# Antibody variants against a PemK/MazF family toxin

The target was a PemK/MazF family toxin from a type II toxin-antitoxin system of Alphaproteobacteria, possibly just one domain of it.

Target sequence: MPTFKAGDIVRVPFPYTDRNTRQHRPALVVSDGAIGDNGDLLWVLMITSAENKRWAGDVSIPLHEEAGLPVASVIRPVKVATIEVLHADRLGQVTPAILENVRREIRTVLKK

Starting antibody Fv: VH: EVTLKESGPALVKPTQTLTLTCTFSGFSLSASPVHVGWIRQPPGKALEWLANIFGNDNKYYNPSLKNRLTISKDTSKNQVVLTMTNMDPVDTATYYCARLLYFYFIVWGQGTMVTVSS VL: DIQMTQSPSSLSASVGDRVTITCLASEDIDGDLAWYQQKPGKAPKLLIYAAKYLKSGVPSRFSGSGSGTDYTLTISSLQPEDFATYYCQQGFDTPLTFGGGTKVEIK

In silico complex, binder last:
Amino acid sequence: MPTFKAGDIVRVPFPYTDRNTRQHRPALVVSDGAIGDNGDLLWVLMITSAENKRWAGDVSIPLHEEAGLPVASVIRPVKVATIEVLHADRLGQVTPAILENVRREIRTVLKK
Amino acid sequence: EVTLKESGPALVKPTQTLTLTCTFSGFSLSASPVHVGWIRQPPGKALEWLANIFGNDNKYYNPSLKNRLTISKDTSKNQVVLTMTNMDPVDTATYYCARLLYFYFIVWGQGTMVTVSS
Amino acid sequence: DIQMTQSPSSLSASVGDRVTITCLASEDIDGDLAWYQQKPGKAPKLLIYAAKYLKSGVPSRFSGSGSGTDYTLTISSLQPEDFATYYCQQGFDTPLTFGGGTKVEIK
């Protein structure tokens, strides 16, 4: 099984992790690696094109190619999902600074 | 600037195993995750994807090649290696390695022609 | 497997013409499509990724469009150096698959 860590950018099945779906999206791993009783799950935030309508709390990925993404992108903290490790492909990673910005936005969403 | 170069035999006999090497210049496989794919093109025909290897060592193969393919990294030599077993004349093609960003081949090697004949 | 059908298989056009090449996916690929240019004896070169974004250094006369299953590469004013074969490729699911190619010839 491949290993993942918080800050990794992955390609994951969309919209959910426990079906054999053919749709995929880039996403940011925010869990401390794999989680769950068998270490087979990830918590991820969806990533979308920066050309799409911005939502409050979106976090930009300014060096998208270095992160493994083909286009200017944003991380959308309000679109969280649980996915299976076996269905994730590691594309790259964000900087520690971007990951901390994302964590700040998650904390904001949780505290309101 | 990252460049890739394919190397391997120009001629292979049927049933033999082909080993192709993709050598990187301007970048270290050990220093950063780099994703690499192999694509072939028979003379006068369309491109066919063969295999990908991701920086985290995840590997994907074209299922049409019936487990004939093995892809691996040799970070000490800064190389990606493709092995294809049981070669047949229909496998005659130019073989390319390419750098993958997401699932797009952003930088290609010049290609190496492999002829399979008796 | 996702089949990519390109049309036309070949075309002839004059310098300055607007050229349109289409690529049809057998299922929705959500814009995960690339276009490549290949000149005789050379490796392919990425022109457009994610259906519509130009790779750095590609002339602005090239554009891509489409969604779902239907995608189009357009050359707004054909130049002599655009004589080549063009391939689409879906990046949505493995196996990664290419279209059959479109050969563009200068009249």
């Amino acid at each position: 099984m491949p290993t993942f860590k918080a800050g990794d950018i992955v390609r994951v099945p969309f919209p959910y992790t426990d079906r054999n779906t053919r749709q995929h999206r880039p996403a940011l791993v925010v869990s401390d690696g794999a989680i769950g009783d068998n270490g087979d799950l990830l918590w991820v935030l969806m990533i979308t094109s920066a050309e799409n309508k911005r939502w409050a709390g979106d976090v930009s990925i300014p060096l998208h190619e270095e992160a493994g993404l083909p286009v200017a992108s944003v991380i959308r903290p309000v679109k969280v999902a649980t996915i299976e490790v076996l269905h994730a492909d590691r594309l790259g990673q964000v900087t520690p600074a971007i990951l901390e910005n994302v964590r700040r936005e998650i904390r904001t969403v949780l505290k309101k | 600037e990252v460049t890739l170069k394919e190397s391997g035999p120009a001629l292979v006999k049927p049933t033999q195993t082909l080993t192709l090497t993709c050598t990187f210049s301007g970048f270290s496989l050990s220093a950063s995750p780099v994703h690499v794919g192999w694509i072939r093109q028979p003379p006068g025909k369309a491109l066919e994807w063969l295999a990908n290897i991701f920086g985290n060592d995840n590997k994907y193969y074209n299922p049409s090649l019936k487990n004939r393919l093995t892809i691996s990294k040799d970070t000490s030599k800064n190389q990606v290696v493709l092995t294809m077993t049981n070669m047949d004349p229909v496998d005659t093609a130019t073989y390319y390695c390419a750098r993958l960003l997401y699932f797009y081949f952003i930088v290609w090697g010049q290609g190496t022609m492999v002829t399979v004949s008796s | 497997d996702i089949q990519m059908t390109q049309s036309p298989s070949s075309l002839s056009a004059s310098v300055g013409d607007r050229v349109t090449i289409t690529c049809l996916a057998s299922e929705d690929i959500d814009g995960d499509l690339a276009w490549y240019q290949q000149k005789p004896g050379k490796a392919p070169k990425l022109l457009i990724y994610a259906a519509k974004y130009l790779k750095s250094g590609v002339p602005s006369r090239f554009s891509g469009s489409g969604s779902g299953t239907d995608y189009t590469l357009t050359i707004s004013s054909l130049q002599p150096e655009d004589f080549a074969t063009y391939y689409c490729q879906q990046g949505f699911d493995t196996p990664l698959t290419f279209g059959g190619g479109t050969k563009v010839e200068i009249k």

The site spanned strands, loops and helices, including target Arg11, Arg22 to Pro26, Glu65 to Val71 and Val85 to Gln93. Numbering is sequential along each chain and follows no antibody scheme. Every structure and binding effect here was computed rather than measured. Each mutant was built on, and compared with, the best design so far, which I call the working design.

## 1. Heavy-chain 103 and light-chain 91

Heavy-chain p.Phe103Asn with light-chain p.Gly91Arg sent predicted affinity sharply down. Both original residues had met target Arg11, Phe103 by packing and Gly91 through a backbone hydrogen bond. The mutant could not be placed reliably. Losing a ring and adding positive charge near an arginine were both plausible causes.

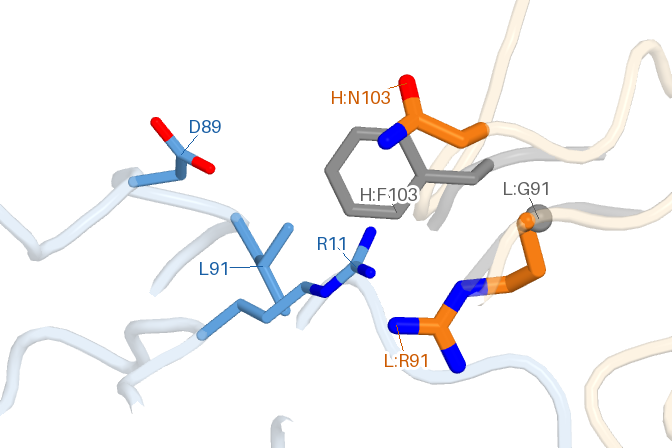
Heavy-chain p.Phe103Asn and light-chain p.Gly91Arg overlaid on the earlier pose, with old side chains gray, new ones orange, and target Arg11, Asp89 and Leu91 blue. The close-ups each come from a single predicted structure, whose polar contacts are dashed; some don't hold up in repeat predictions, and the text doesn't count them.

## 2. Heavy-chain 56 and light-chain 53

Heavy-chain p.Asn56Leu with light-chain p.Tyr53Thr was predicted to be roughly neutral for binding. Leu56 kept the packing against target Arg90, added a backbone hydrogen bond to it and reached Gln93. Thr53 gave up the tyrosine's contacts with target Glu51 and Val71. Gains and losses may have cancelled, and the starting design stayed.

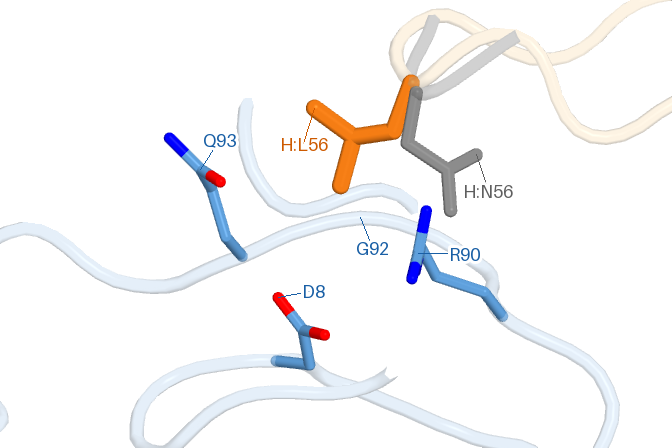
Heavy-chain p.Asn56Leu near target Arg90 and Gln93, with the old binder overlaid on the new pose.

## 3. Heavy-chain 60

The binder bearing heavy-chain p.Tyr60Arg outperformed the working design in predicted binding and replaced it. In CDR-H2, tyrosine had packed against and hydrogen-bonded to target Asp89. Arginine formed a salt bridge there and a hydrogen bond to the backbone of target Leu86. A long, positive side chain apparently suited this acidic spot.

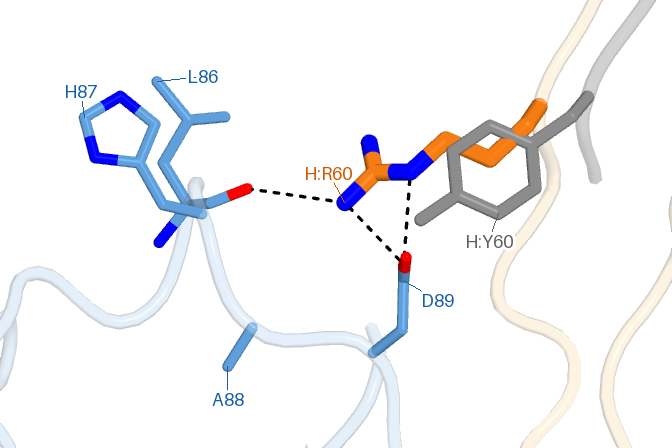
Heavy-chain p.Tyr60Arg beside target Leu86 through Asp89.

## 4. Heavy-chain 103 and light-chain 91

What heavy-chain p.Phe103Ile with light-chain p.Gly91Phe did, basically, was reduce predicted binding. Phe103 had lain against target Arg11, Asp89 and Leu91, whereas isoleucine reached only Arg11. Light-chain Phe91 kept its backbone hydrogen bond. I suspected the missing heavy-chain ring, though added light-chain bulk could also have mattered.

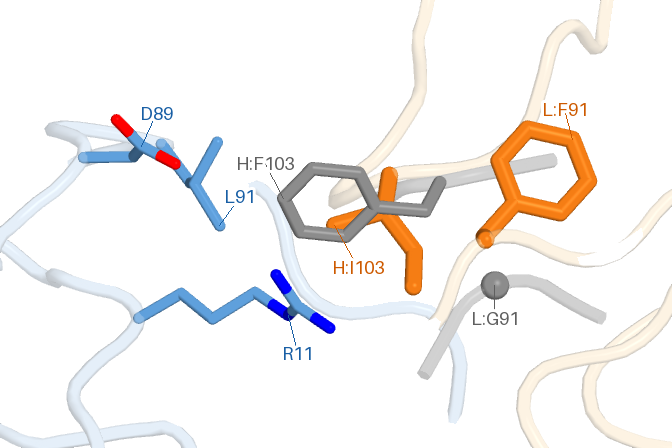
Heavy-chain p.Phe103Ile and light-chain p.Gly91Phe with target Arg11, Asp89 and Leu91.

## 5. Heavy-chain 102

For predicted binding, heavy-chain p.Tyr102Leu was very harmful. This CDR-H3 tyrosine had spanned target Arg11, Pro70 and Leu91, and with leucine no dependable pose emerged. The swap came alone, so the loss belonged to this position. The broad ring probably linked parts of the site that leucine could not.

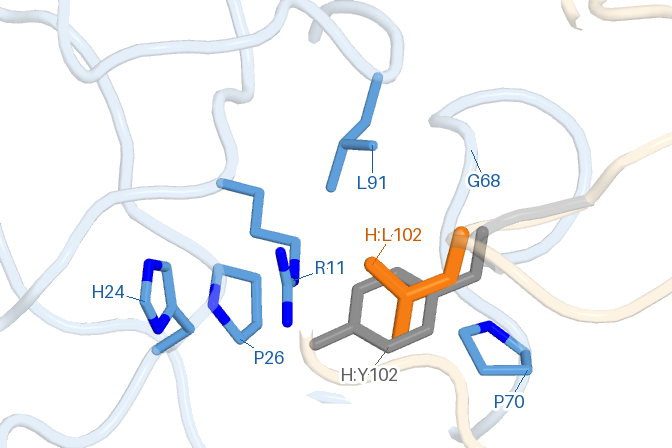
Heavy-chain p.Tyr102Leu among target Arg11, Pro26, Pro70 and Leu91.

## 6. Heavy-chain 104 and light-chain 91

As I saw it, heavy-chain p.Tyr104Met with light-chain p.Gly91Asp was a loss for modelled binding. Methionine still rested against target Pro70, and aspartate kept the backbone hydrogen bond to target Arg11. The contacts did not explain the drop.

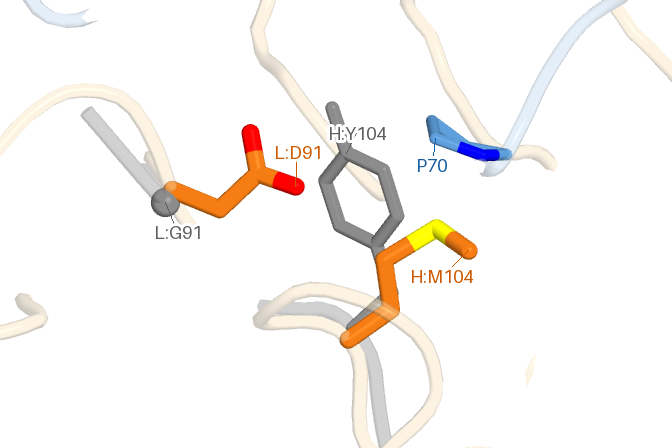
Heavy-chain p.Tyr104Met and light-chain p.Gly91Asp with target Pro70.

## 7. Heavy-chain 33 and 101

Heavy-chain p.Pro33Tyr with p.Leu101Thr sent predicted affinity down. Leu101 had packed against target Glu65 and Gly68, but the shorter threonine held no lasting contact. Tyr33, like the proline, only grazed the target. Lost packing may have outweighed new hydrogen bonding between heavy-chain Ser32 and target Arg90.

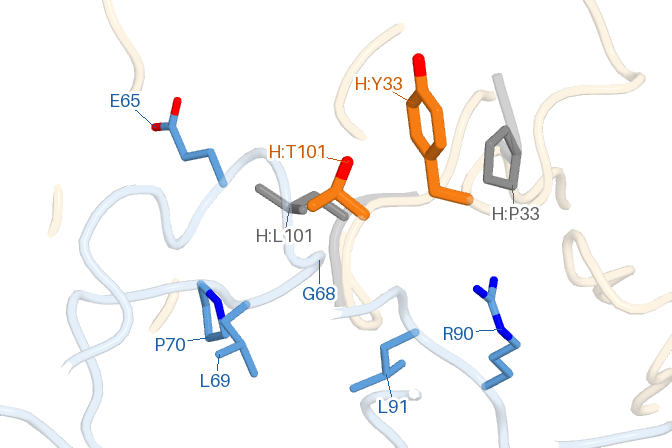
Heavy-chain p.Leu101Thr and p.Pro33Tyr near target Glu65, Gly68, Arg90 and Leu91.

## 8. Light-chain 92 and 94

Light-chain p.Phe92Glu with p.Thr94Asn was predicted to benefit binding, and both swaps were carried forward. In CDR-L3, Glu92 kept the backbone hydrogen bonds to target Arg11 and His24, while adding packing against His24 and a hydrogen bond to its backbone. Asn94 merely brushed target Arg11. A polar, acidic residue plausibly suited this arginine-rich edge, but neither swap was tested alone.

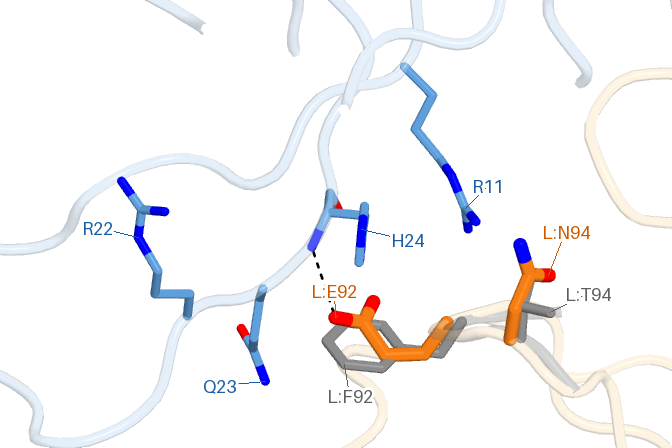
Light-chain p.Phe92Glu and p.Thr94Asn beside target Arg11, Arg22, Gln23 and His24.

## 9. Heavy-chain 54 and 103

The binder bearing heavy-chain p.Phe54Leu and p.Phe103Leu fell far below the working design in predicted binding. Leu54 still met target Asp89, but Leu103 lost target Asp89 and Leu91, just as isoleucine had. New light-chain salt bridges to target Arg11 did not rescue it, suggesting that one or both rings mattered more.

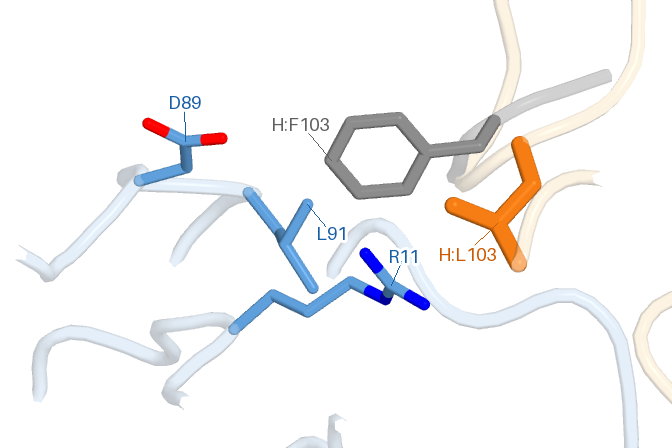
Heavy-chain p.Phe103Leu with target Arg11, Asp89 and Leu91.

## 10. Heavy-chain 55 and 58

What heavy-chain p.Gly55Ser with p.Asn58Gln did was boost predicted binding, so both joined the working design. Gln58 kept contact with target Pro2 and Ala88, and traded a hydrogen bond to Asp89 for packing there and a bond to the Arg90 backbone. Ser55 only skimmed target Arg90. Glutamine's extra reach may have helped, though the credit belonged to the pair.

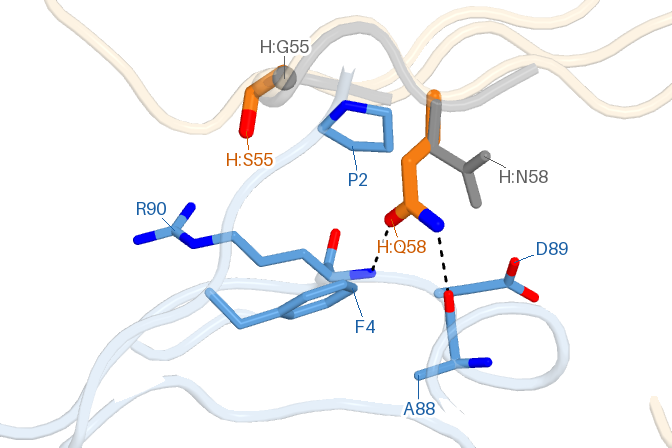
Heavy-chain p.Asn58Gln and p.Gly55Ser near target Pro2, Ala88, Asp89 and Arg90.

## 11. Heavy-chain 54 and 58

For computed binding, heavy-chain p.Phe54Leu with p.Gln58Asn was very harmful. Returning to asparagine removed the packing against target Asp89 and the bond to the Arg90 backbone, consistent with length mattering. Leu54 again kept its contact with target Asp89, yet both mutants carrying it fared badly, so it remained a suspect.

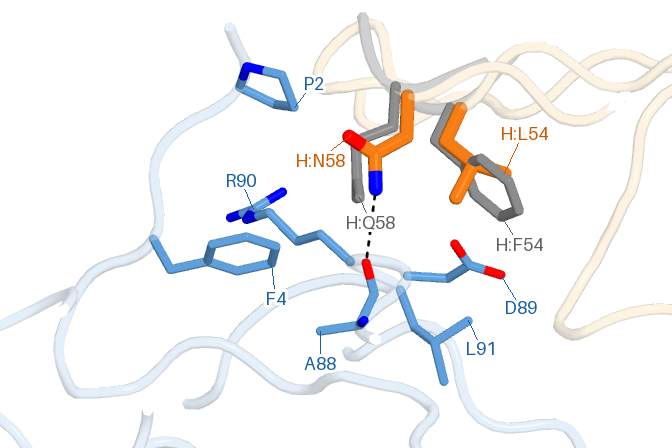
Heavy-chain p.Gln58Asn and p.Phe54Leu near target Pro2 and Ala88 through Leu91.

## 12. Heavy-chain 104 and light-chain 52

To my eye, heavy-chain p.Tyr104Met with light-chain p.Lys52Tyr was a loss for predicted binding. Tyr52 could not replace lysine's salt bridge to target Glu51, and Met104 scarcely reached target Pro70. Neighbouring heavy-chain Phe103 also lost its packing, so the damage may have combined a missing charge pair with an unsettled CDR-H3.

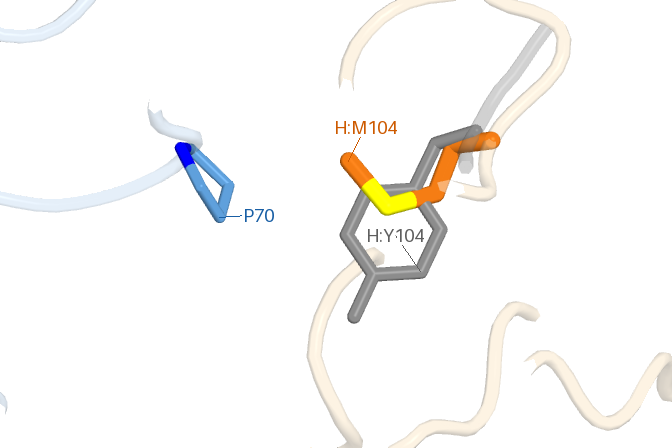
Heavy-chain p.Tyr104Met beside target Pro70.

## 13. Light-chain 91 and 93

Light-chain p.Gly91Gln with p.Asp93Asn sent expected affinity far down. The backbone bond from position 91 to target Arg11 survived, but Asn93 made only glancing contacts where aspartate had packed against target His24. Removing negative charge near target Arg11 and Arg22 may have hurt. Every mutant replacing Gly91 also did worse, though always alongside another swap.

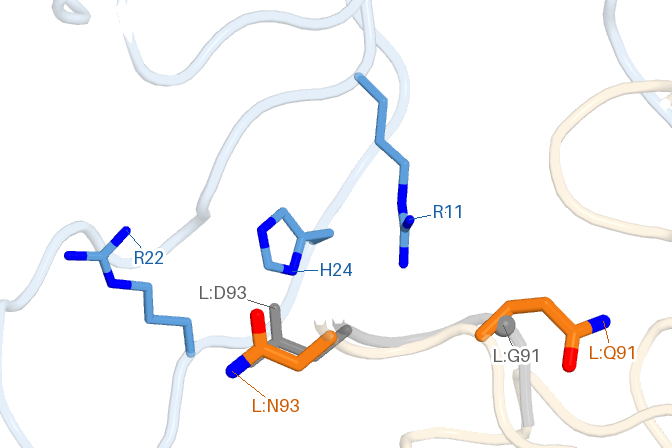
Light-chain p.Asp93Asn and p.Gly91Gln with target Arg11, Arg22 and His24.

## 14. Heavy-chain 35 and light-chain 49

Heavy-chain p.His35Glu with light-chain p.Tyr49Lys was predicted to be strongly detrimental to binding. His35 had packed against target Leu91 and hydrogen-bonded to its backbone, and glutamate did neither. In the framework, Lys49 exchanged packing against target Pro70 for a bond to its backbone and a salt bridge to Glu65. Those polar gains apparently could not offset the lost packing.

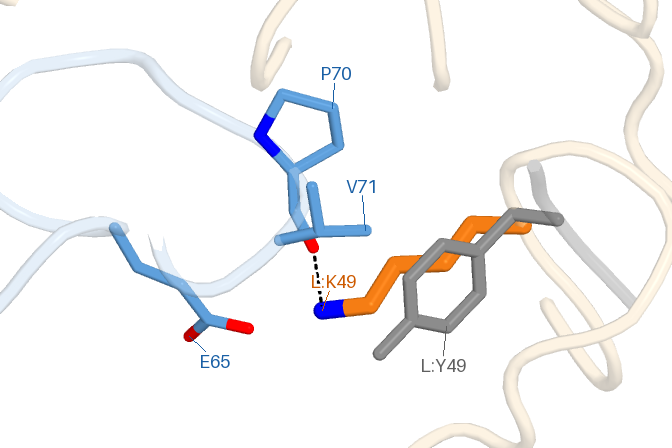
Light-chain p.Tyr49Lys near target Glu65, Pro70 and Val71.

## 15. Heavy-chain 33 and 35

The binder bearing heavy-chain p.Pro33Asn and p.His35Ile beat the working design in predicted binding and took its place. Where proline had hardly made contact, Asn33 in CDR-H1 hydrogen-bonded to the backbone of target Glu65 and Glu66. Ile35 lost histidine's hydrogen bond but still packed against target Leu91. Alongside the glutamate result, this suggested that packing mattered more than that bond, although neither swap was isolated.

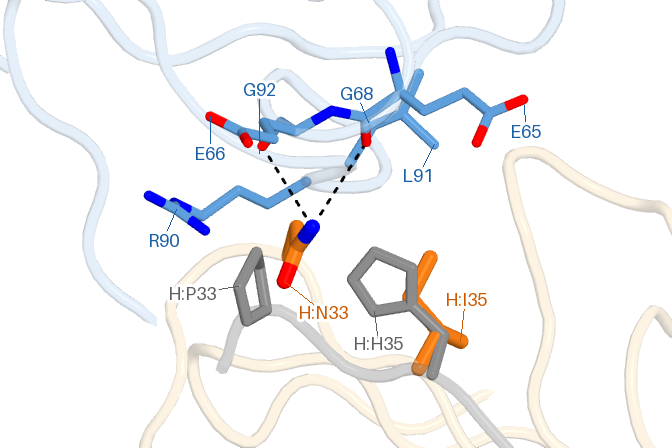
Heavy-chain p.Pro33Asn and p.His35Ile near target Glu65, Glu66 and Leu91.

## 16. Heavy-chain 32 and light-chain 30

Heavy-chain p.Ser32Asp with light-chain p.Asp30Leu basically left predicted binding as it was, and neither swap was kept. Asp32 added a salt bridge to target Arg90 and a hydrogen bond to Gln93, while Leu30 surrendered the salt bridge to target Arg25. The effects may have balanced out.

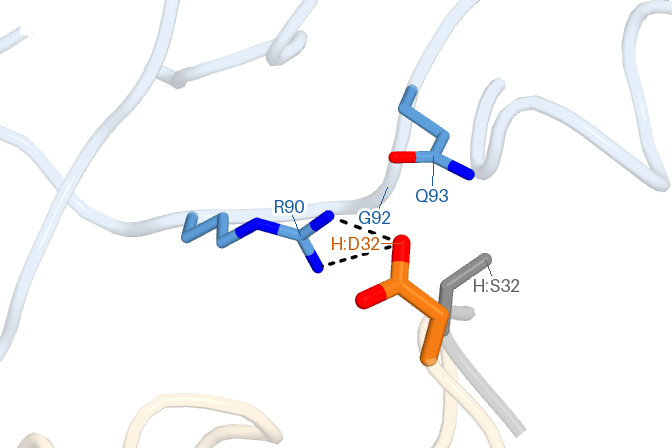
Heavy-chain p.Ser32Asp beside target Arg90, Gly92 and Gln93.

## The overall best design

Mutant 15 finished on top, with predicted binding far better than the start. It carried heavy-chain p.Pro33Asn, p.His35Ile, p.Gly55Ser, p.Asn58Gln and p.Tyr60Arg, plus light-chain p.Phe92Glu and p.Thr94Asn.

Final sequence: VH: EVTLKESGPALVKPTQTLTLTCTFSGFSLSASNVIVGWIRQPPGKALEWLANIFSNDQKRYNPSLKNRLTISKDTSKNQVVLTMTNMDPVDTATYYCARLLYFYFIVWGQGTMVTVSS VL: DIQMTQSPSSLSASVGDRVTITCLASEDIDGDLAWYQQKPGKAPKLLIYAAKYLKSGVPSRFSGSGSGTDYTLTISSLQPEDFATYYCQQGEDNPLTFGGGTKVEIK

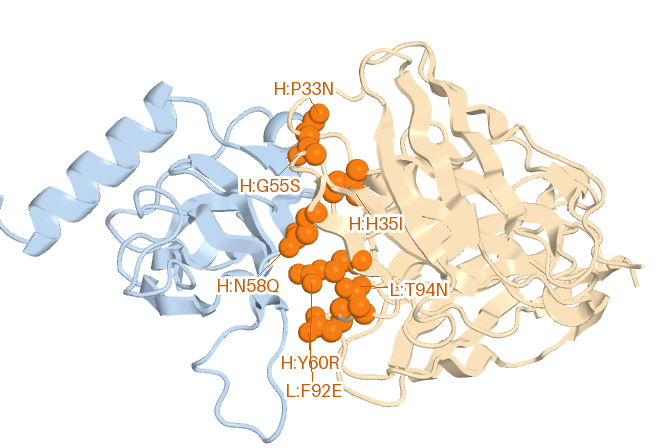
The final complex, with the target pale blue, the binder pale orange and side chains that differ from the start as orange spheres.

## What this target wants from a binder

The predictions favored an aromatic CDR-H3, with heavy-chain Tyr102, Phe103 and Tyr104 together covering target Arg11, Pro70 and Leu91. Heavy-chain Leu101 and Ile35 supplied hydrophobic packing alongside.

Around that core, they favored polar side chains able to reach the target's backbone: heavy-chain Asn33 and Gln58, and light-chain Glu92. Complementary charge also featured, with heavy-chain Arg60 at target Asp89, light-chain Lys52 at target Glu51, and acidic light-chain residues along target Arg22 to Arg25.

They disfavored replacing the CDR-H3 rings or heavy-chain Phe54 with nonaromatic residues, shortening heavy-chain Leu101 or Gln58, putting an acid at heavy-chain 35, and giving light-chain Gly91 a side chain. Extra salt bridges did not reliably make up for lost packing. Only heavy-chain positions 60 and 102 were tested alone, so the other preferences remained inferences from paired swaps.